# Nanobody edits at the interface with CsbD

The target is the general stress protein CsbD from Reyranella.

Target sequence: MATQDQAANARKLLQQDIHVKWNKFSEQEVGAIKSNDDLVVQLVAKYGLAKDAAQRDADALLKGRSL

Starting nanobody, numbered sequentially along the chain: QVQLVESGGGLVQAGDSLRLSCAASGRTSGLVIMAWFRQAPGKEREFVAAILLVYTNTYYADSVRGRFTISKDNAKNTVNLRMNSLKSEDTAIYYCAARTPGSAFDGFSPSSFSYWGQGTQVTVSS

This is the structural model for those sequences.
């Protein structure tokens, strides 16, 4: 219970950070991002970034957290 | 920049209720969490309650769960803390804090929050 609540809370907080940072994503689209690697893929697709730029931007926001 | 201003503190008796408000101004569109912390004399600043500003989930320290309620105004620039069944142990300076995306997140610790108000004193006499 507590560990599962901690993981769900962490995911929700990270999703909100992503949604606010990159507002071209809808809340539903953010909820569908499956992993840190998927975030990079979705940033490339939605923002037209080069992959290495998307990776750097994702790493800076994630700060070691996992989707 | 973001400025946070707390109000609603005061002197009350044990068992009373009190409502704190935190008004955010400036470039508030990037804020993701607003929270209340408190600091009693000689103690470290401790987490009280938090609310996600977009997703609206709420979180409470165990010591206040069931007695305190955090909420945001529909205008979303104001966050309130309704404090019921106050105890002398609740005496502290209460601080409003806010977080933006991209900062390291270390749970609901003070280091996770970039913006802080000046604090409002709550004193609960027995």
């Amino acid at each position: 219970m507590a560990t599962q609540d901690q993981a769900a809370n962490a995911r929700k907080l990270l999703q909100q950070d992503i949604h606010v940072k990159w507002n071209k994503f809808s809340e539903q689209e953010v909820g569908a991002i499956k992993s840190n690697d998927d975030l990079v893929v979705q940033l490339v697709a939605k923002y037209g970034l080069a992959k290495d730029a998307a990776q750097r931007d994702a790493d800076a926001l994630l700060k070691g957290r996992s989707l | 920049q973001v400025q946070l201003v707390e109000s609603g503190g005061g002197l009350v008796q044990a068992g009373d209720s009190l409502r704190l408000s935190c008004a955010a101004s400036g470039r508030t569109s990037g804020l993701v969490i607003m929270a209340w912390f408190r600091q009693a004399p000689g103690k470290e600043r401790e987490f009280v309650a938090a609310i996600l500003l977009v997703y609206t989930n709420t979180y409470y320290a165990d010591s206040v769960r069931g007695r305190f309620t955090i909420s945001k105004d529909n205008a979303k620039n104001t966050v309130n803390l309704r404090m019921n069944s106050l105890k002398s142990e609740d005496t502290a300076i209460y601080y409003c804090a806010a977080r933006t995306p991209g900062s390291a997140f270390d749970g609901f610790s003070p280091s996770s929050f970039s913006y802080w108000g000046q604090g409002t004193q709550v004193t609960v006499s027995s």

All structures and effects on binding described here come from computation, not from measurement.

## CDR2 and the neighbouring loops

The first mutant changes the binder's Tyr55 to Ala and Gly102 to Ser. In the starting design, the initial baseline, Tyr55 in CDR2 packs against the target's Lys12, Gln15, Gln16 and Glu27, and its backbone hydrogen-bonds to Gln16. Gly102 in CDR3 only grazes the target. The pair is predicted to impair binding severely, and no reliable pose emerges. Loss of the broad aromatic surface is a plausible cause, although the edits are not separated.

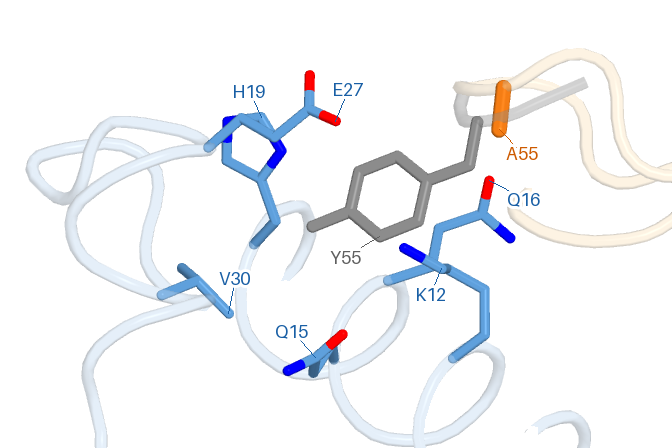
Tyr55 to Ala, overlaid on the baseline pose near the target's Gln15, Gln16 and Glu27, with the old side chain gray, the new one orange and target residues blue. Throughout, dashed lines are the polar contacts of just the one model drawn; the description keeps to bonds found in a majority of the models.

The next mutant combines Ile33 to Met, Tyr55 to Arg, Asn57 to Asp and Arg99 to Lys. Besides Tyr55's contacts, these positions supply Ile33's packing on the target's Leu13, Asn57's light touch on Lys12 and Arg99's salt bridge to Asp17. Binding is predicted to be greatly impaired. The complex cannot be modelled with confidence, and no single edit can be blamed.

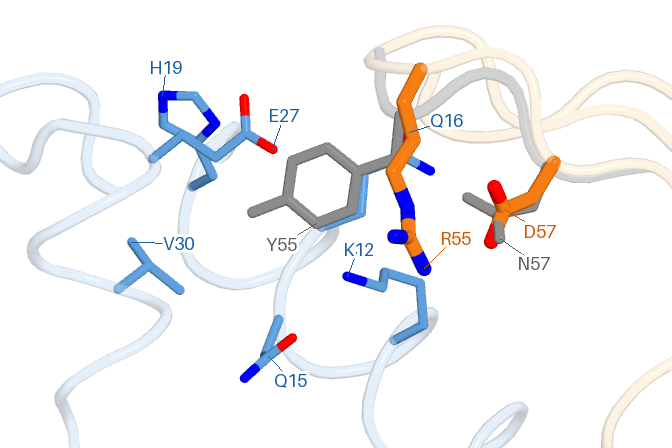
Tyr55 to Arg and Asn57 to Asp, overlaid on the baseline pose near the target's Lys12, Gln16 and Glu27.

Leu52 to Ile and Asn57 to Ala both fall in CDR2, where Leu52 rests on the target's Leu13 and Gln16 and Asn57 skims Lys12. Together they are predicted to impair binding sharply, leaving the pose uncertain. Isoleucine branches closer to the backbone than leucine and may fit poorly, but the loss of Asn57 could also matter.

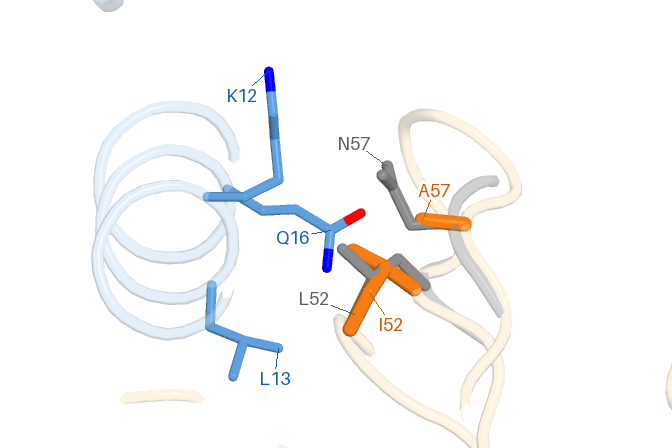
Leu52 to Ile and Asn57 to Ala, overlaid on the baseline pose beside the target's Lys12, Leu13 and Gln16.

Another mutant carries Ser29 to Thr, Tyr55 to Trp, Pro101 to His and Phe105 to Ala. Ser29 brushes the target's Val20, Tyr55 covers the patch around Gln16, Pro101 lies against Asp17 and Val20, and Phe105 against Leu13 and Arg65. The prediction is a large impairment of binding, with no dependable pose. Several packing surfaces change at once, so the cause is unresolved.

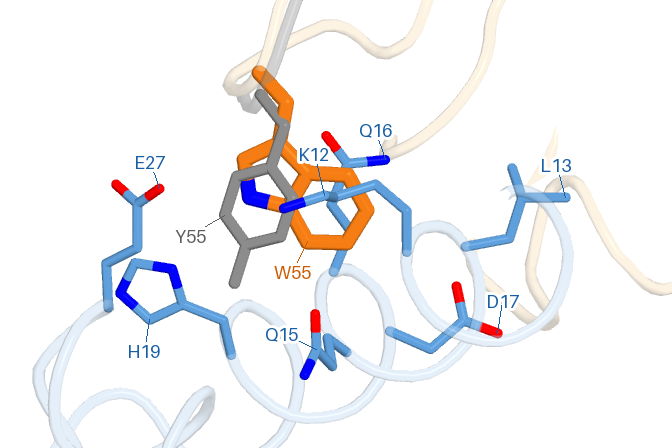
Tyr55 to Trp, overlaid on the baseline pose near the target's Gln15, Gln16, His19 and Glu27.

## CDR1 and the helix around Gln16

Val32 to Asn alters a CDR1 residue that packs on the target's Val20 and hydrogen-bonds to Gln16 through its backbone. The edit is predicted to improve binding and enters the baseline. Asn32 keeps the backbone bond, packs on the target's Leu13 and hydrogen-bonds to Asp17. The pose shifts, bringing the binder's Val54 onto Val20, while losses include Arg99's salt bridge. The gain probably reflects an amide serving the acidic Asp17 as valine cannot.

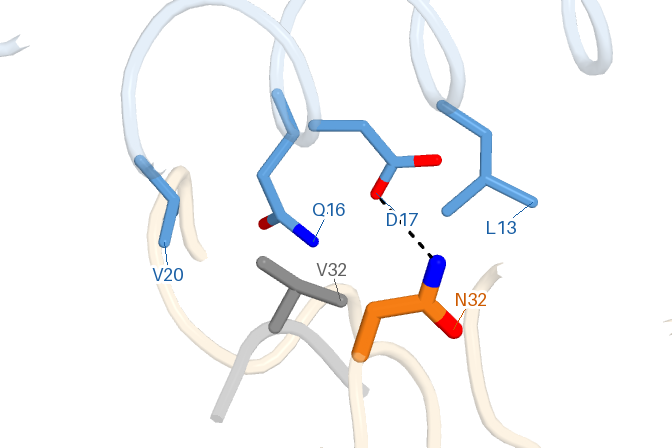
Val32 to Asn beside the target's Leu13, Gln16, Asp17 and Val20.

Asn32 to Ala is then paired with Tyr55 to Phe. Asn32 holds the contacts just described, and Tyr55 now also reaches the target's His19 and hydrogen-bonds to the backbone of Gln15. This mutant is predicted to impair binding. Both positions keep their backbone bonds to Gln16, but the bonds to Asp17 and Gln15 disappear, as does packing on Leu13 and His19. Either missing polar group could contribute.

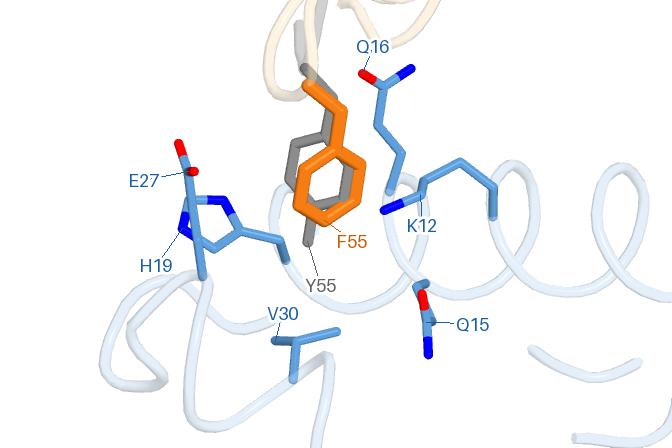
Tyr55 to Phe near the target's Gln15, Gln16, His19 and Glu27.

## CDR3 and the surfaces at Leu13 and Lys63

Gly102 to Ser is made alone, at a position in faint contact with the target's Lys63. It is predicted to impair binding. The binder adopts a different pose, in which Ser102 has no lasting target contact. Glycine permits backbone shapes that serine disfavors, which may matter in this version of the loop.

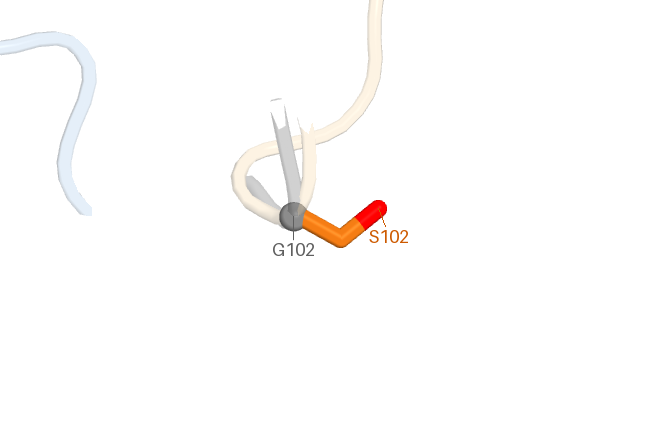
Gly102 to Ser, with the old binder overlaid on the new pose and no target residue near enough to draw.

A broader mutant combines Tyr59 to Phe, Gly102 to Ser, Phe105 to Ala and Gly107 to Thr. Tyr59 packs on the target's Asn9, and Phe105 on Asn9, Ala10 and Leu13, while the glycines graze Lys63 and Gln6 respectively. The combination is predicted to improve binding and becomes the baseline. Phe59 stays on Asn9, Ala105 makes no steady contact, and Thr107 lightly meets the surface Phe105 has vacated. The backbone of Ser102 now hydrogen-bonds to the target's Arg65, and the binder's Ser103 packs on Lys63. Serine's usefulness at 102 thus appears to depend on the accompanying edits, perhaps because they let CDR3 settle differently.

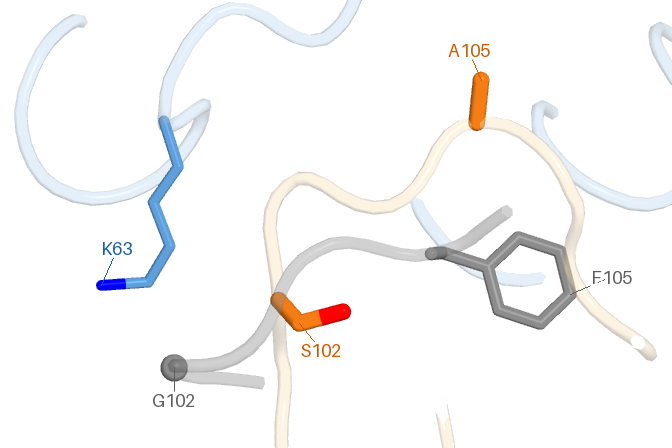
Phe105 to Ala and Gly102 to Ser near the target's Lys63, with the old binder overlaid on the new pose.

Ile33 to Ala shortens a CDR1 side chain that now scarcely meets the target's Leu13. Predicted binding improves, and the edit is carried forward. Ala33 is just as marginal a contact, but the binder's Arg99 now packs on Leu13 and Tyr55 hydrogen-bonds to the target's His19. The benefit seems indirect, with less bulk possibly letting the surrounding loops fit more closely.

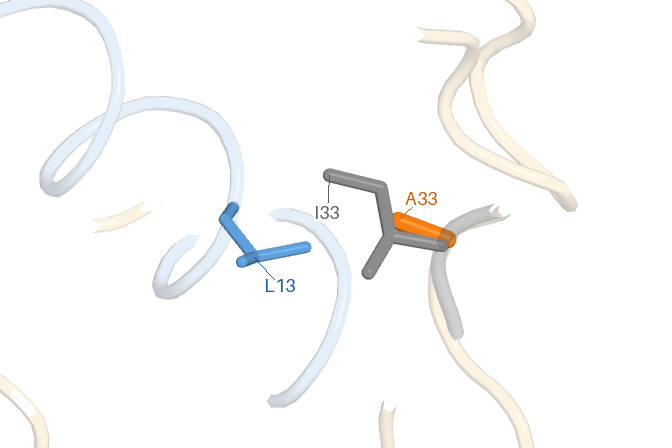
Ile33 to Ala beside the target's Leu13.

Ser102 to Glu replaces the residue whose backbone bonds to the target's Arg65. The edit is predicted to impair binding. Glu102 only brushes the target's Lys63, the backbone bond is gone, and the binder's Ser103 leaves Lys63. An acid might seem suited to these basic residues, yet no salt bridge forms, suggesting that loop geometry matters more here than charge.

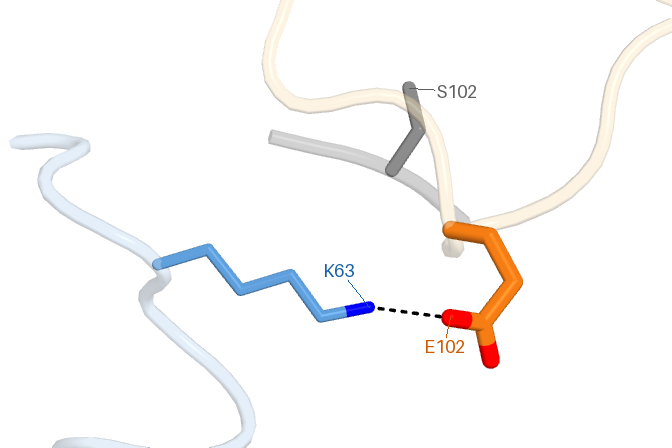
Ser102 to Glu near the target's Lys63, with the old binder overlaid on the new pose.

## The N-terminal region of the target

Asn57 to Asp comes with Phe113 to Tyr. Asn57 packs on the target's Lys12, whereas Phe113 has no steady target contact. This mutant is predicted to improve binding, and both edits join the baseline. Asp57 adds a salt bridge to Lys12, while Tyr113 stays out of contact. In the framework, the binder's Phe47 meets the target's Met1 and the binder's Arg65 pairs with Asp5, although the binder's Asp62 also approaches that acid and some packing is lost elsewhere. Charge pairing at Lys12 is the likeliest explanation, but it is not isolated.

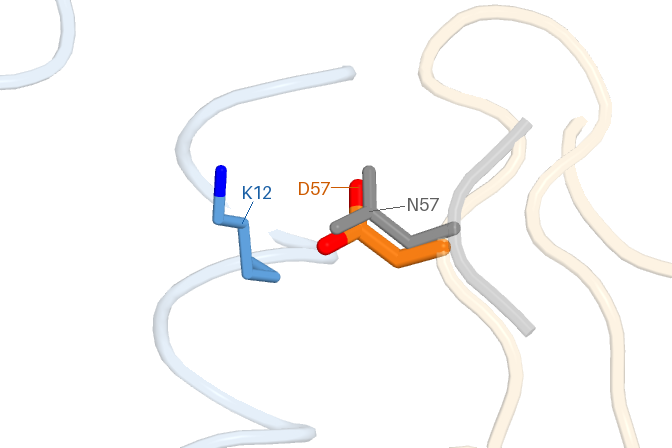
Asn57 to Asp beside the target's Lys12.

Phe108 to Trp enlarges a CDR3 ring that lies against the target's Met1, Asp5, Gln6 and Asn9. Binding is predicted to be impaired. Trp108 retains only Gln6 and Asn9, and the binder's Phe47 also loses Met1. The larger ring apparently fits less well against the start of the target chain.

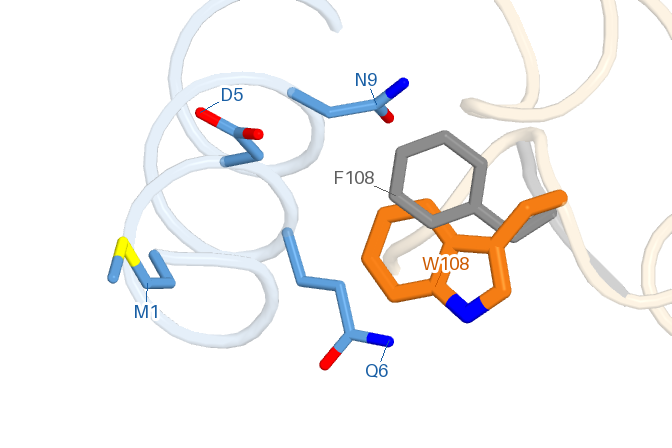
Phe108 to Trp among the target's Met1, Asp5, Gln6 and Asn9.

Thr107 to Gly removes a side chain that by now hydrogen-bonds to the target's Asn9 and packs on Asn9 and Leu13. Predicted binding is essentially unchanged, and the baseline keeps threonine. Gly107 preserves the backbone bond to Asn9, and the binder's Phe59 gains contact with the target's Ala8. The threonine side chain therefore seems dispensable despite its contacts.

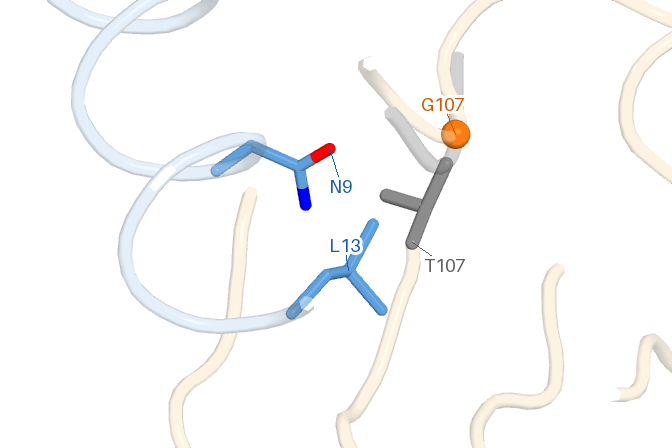
Thr107 to Gly beside the target's Asn9 and Leu13.

## Loop contacts along the target's helix

The following mutant changes Asn32 to Tyr and Phe59 to Met. Asn32 hydrogen-bonds to the target's Gln16 and Asp17, and Phe59 rests on Asn9. The edits are predicted to impair binding heavily, and no credible pose is found. Tyrosine may be too large for the site beside Asp17, though replacing the ring at 59 may also contribute.

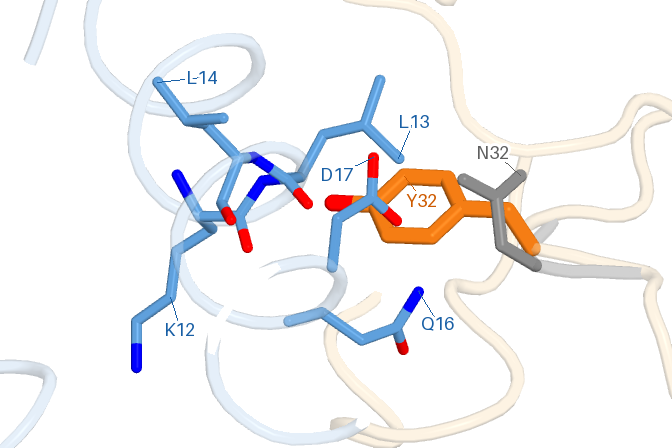
Asn32 to Tyr, overlaid on the baseline pose near the target's Leu13, Gln16 and Asp17.

Tyr55 to Phe, made alone, removes just the hydroxyl from a residue that hydrogen-bonds to the target's His19 and Gln15 backbone and packs on Gln15, Gln16, His19 and Glu27. It is predicted to impair binding. Phe55 retains the packing and its backbone bond to Gln16, but loses the bonds to Gln15 and His19. The binder's Asp57 also ends up near the like-charged Glu27 of the target. The hydroxyl probably anchors the ring on this polar patch.

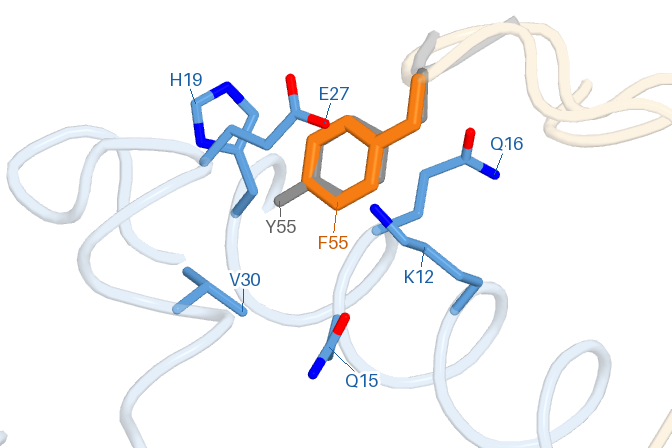
Tyr55 to Phe near the target's Gln15, Gln16, His19 and Glu27.

Val54 to Thr, Tyr55 to Trp, Pro101 to Asp and Ala104 to Met are made together. Next to Tyr55's network, Val54 packs on the target's Gln16 and Val20 and bonds to Gln16 through its backbone. Pro101 lies on the target's Asp17, and Ala104 skims its Leu13 and Arg65. A severe impairment of binding is predicted, without a trustworthy pose. Losing the tyrosine hydroxyl and placing an acid beside Asp17 are both plausible causes.

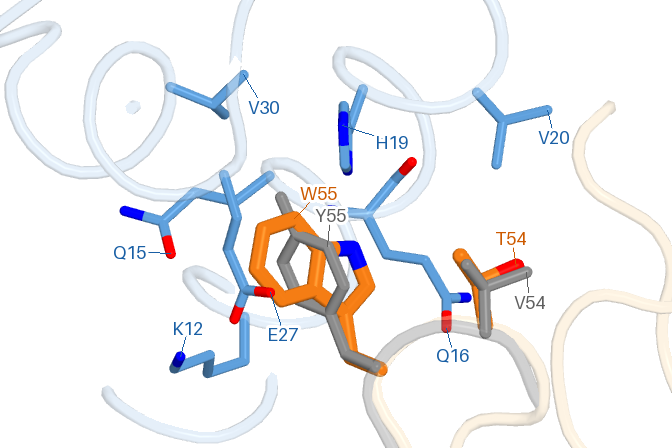
Tyr55 to Trp and Val54 to Thr, overlaid on the baseline pose near the target's Gln16, His19 and Val20.

Ser102 to Gly restores the starting residue where the binder's backbone bonds to the target's Arg65. The reversion is predicted to impair binding. Gly102 only grazes the target's Lys63 and Arg65, and the binder's Phe47 and Phe108 both lose the target's Met1. In the remodelled CDR3, serine may hold a shape that neither glycine nor glutamate maintains.

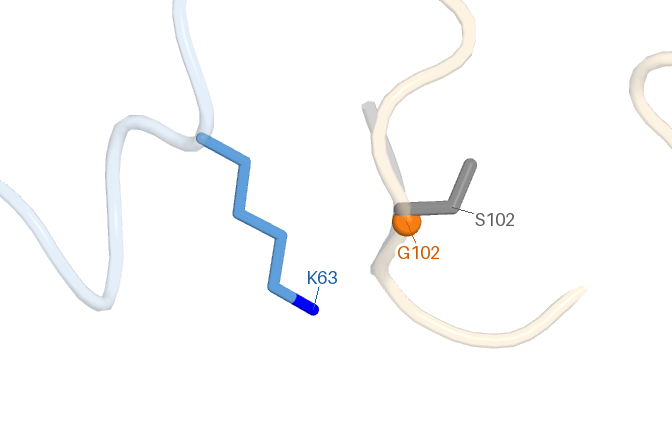
Ser102 to Gly near the target's Lys63.

Asp57 to Lys and Arg99 to Met replace the salt-bridge partner of the target's Lys12 and a residue packed on its Leu13. This mutant is predicted to impair binding greatly, and its pose cannot be placed reliably. Lysine facing lysine would turn attraction into repulsion, although the effect of Met99 is not separately known.

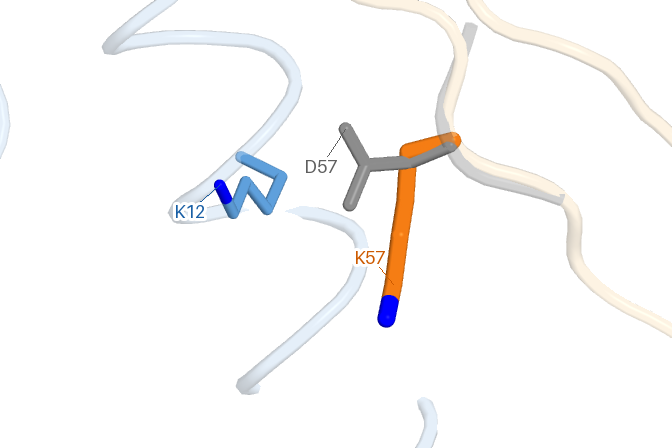
Asp57 to Lys, overlaid on the baseline pose beside the target's Lys12.

## The complete interface

The best design overall is the baseline established by Asn57 to Asp and Phe113 to Tyr. It also carries Val32 to Asn, Ile33 to Ala, Tyr59 to Phe, Gly102 to Ser, Phe105 to Ala and Gly107 to Thr. It is predicted to bind far better than the start, with a confidently modelled interface.

Final sequence: QVQLVESGGGLVQAGDSLRLSCAASGRTSGLNAMAWFRQAPGKEREFVAAILLVYTDTFYADSVRGRFTISKDNAKNTVNLRMNSLKSEDTAIYYCAARTPSSAADTFSPSSYSYWGQGTQVTVSS

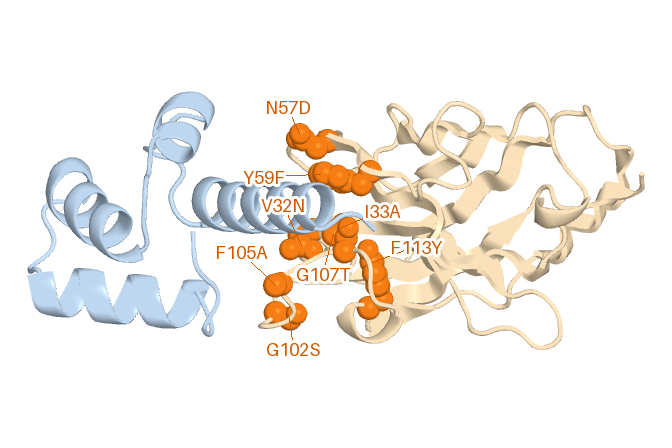
The whole final complex, with the target pale blue, the binder pale orange and side chains that differ from the start as orange spheres.

The predictions favor a binder that follows the target's helical surface from Asp5 to Val20. The target's Gln16 is central, engaging the backbone at binder positions 32, 53, 54 and 55. Around it, the preferred side chains are a small hydrogen-bond donor at 32 for Asp17, tyrosine at 55 for Gln15 and His19, and probably an acid at 57 for Lys12. The binder's Leu52 and Arg99 cover Leu13, and Val54 covers Val20. Position 33 does better with less bulk, Phe108 suits the target's N-terminus, and serine is favored at 102 only in the remodelled CDR3. Position 107 tolerates threonine or glycine.

The predictions argue against removing Tyr55's hydroxyl, enlarging Phe108 to tryptophan or placing glutamate at 102. With less certainty, since these edits come only in combinations, they also disfavor bulk at 32, a positive charge at 57 and an acid at 101.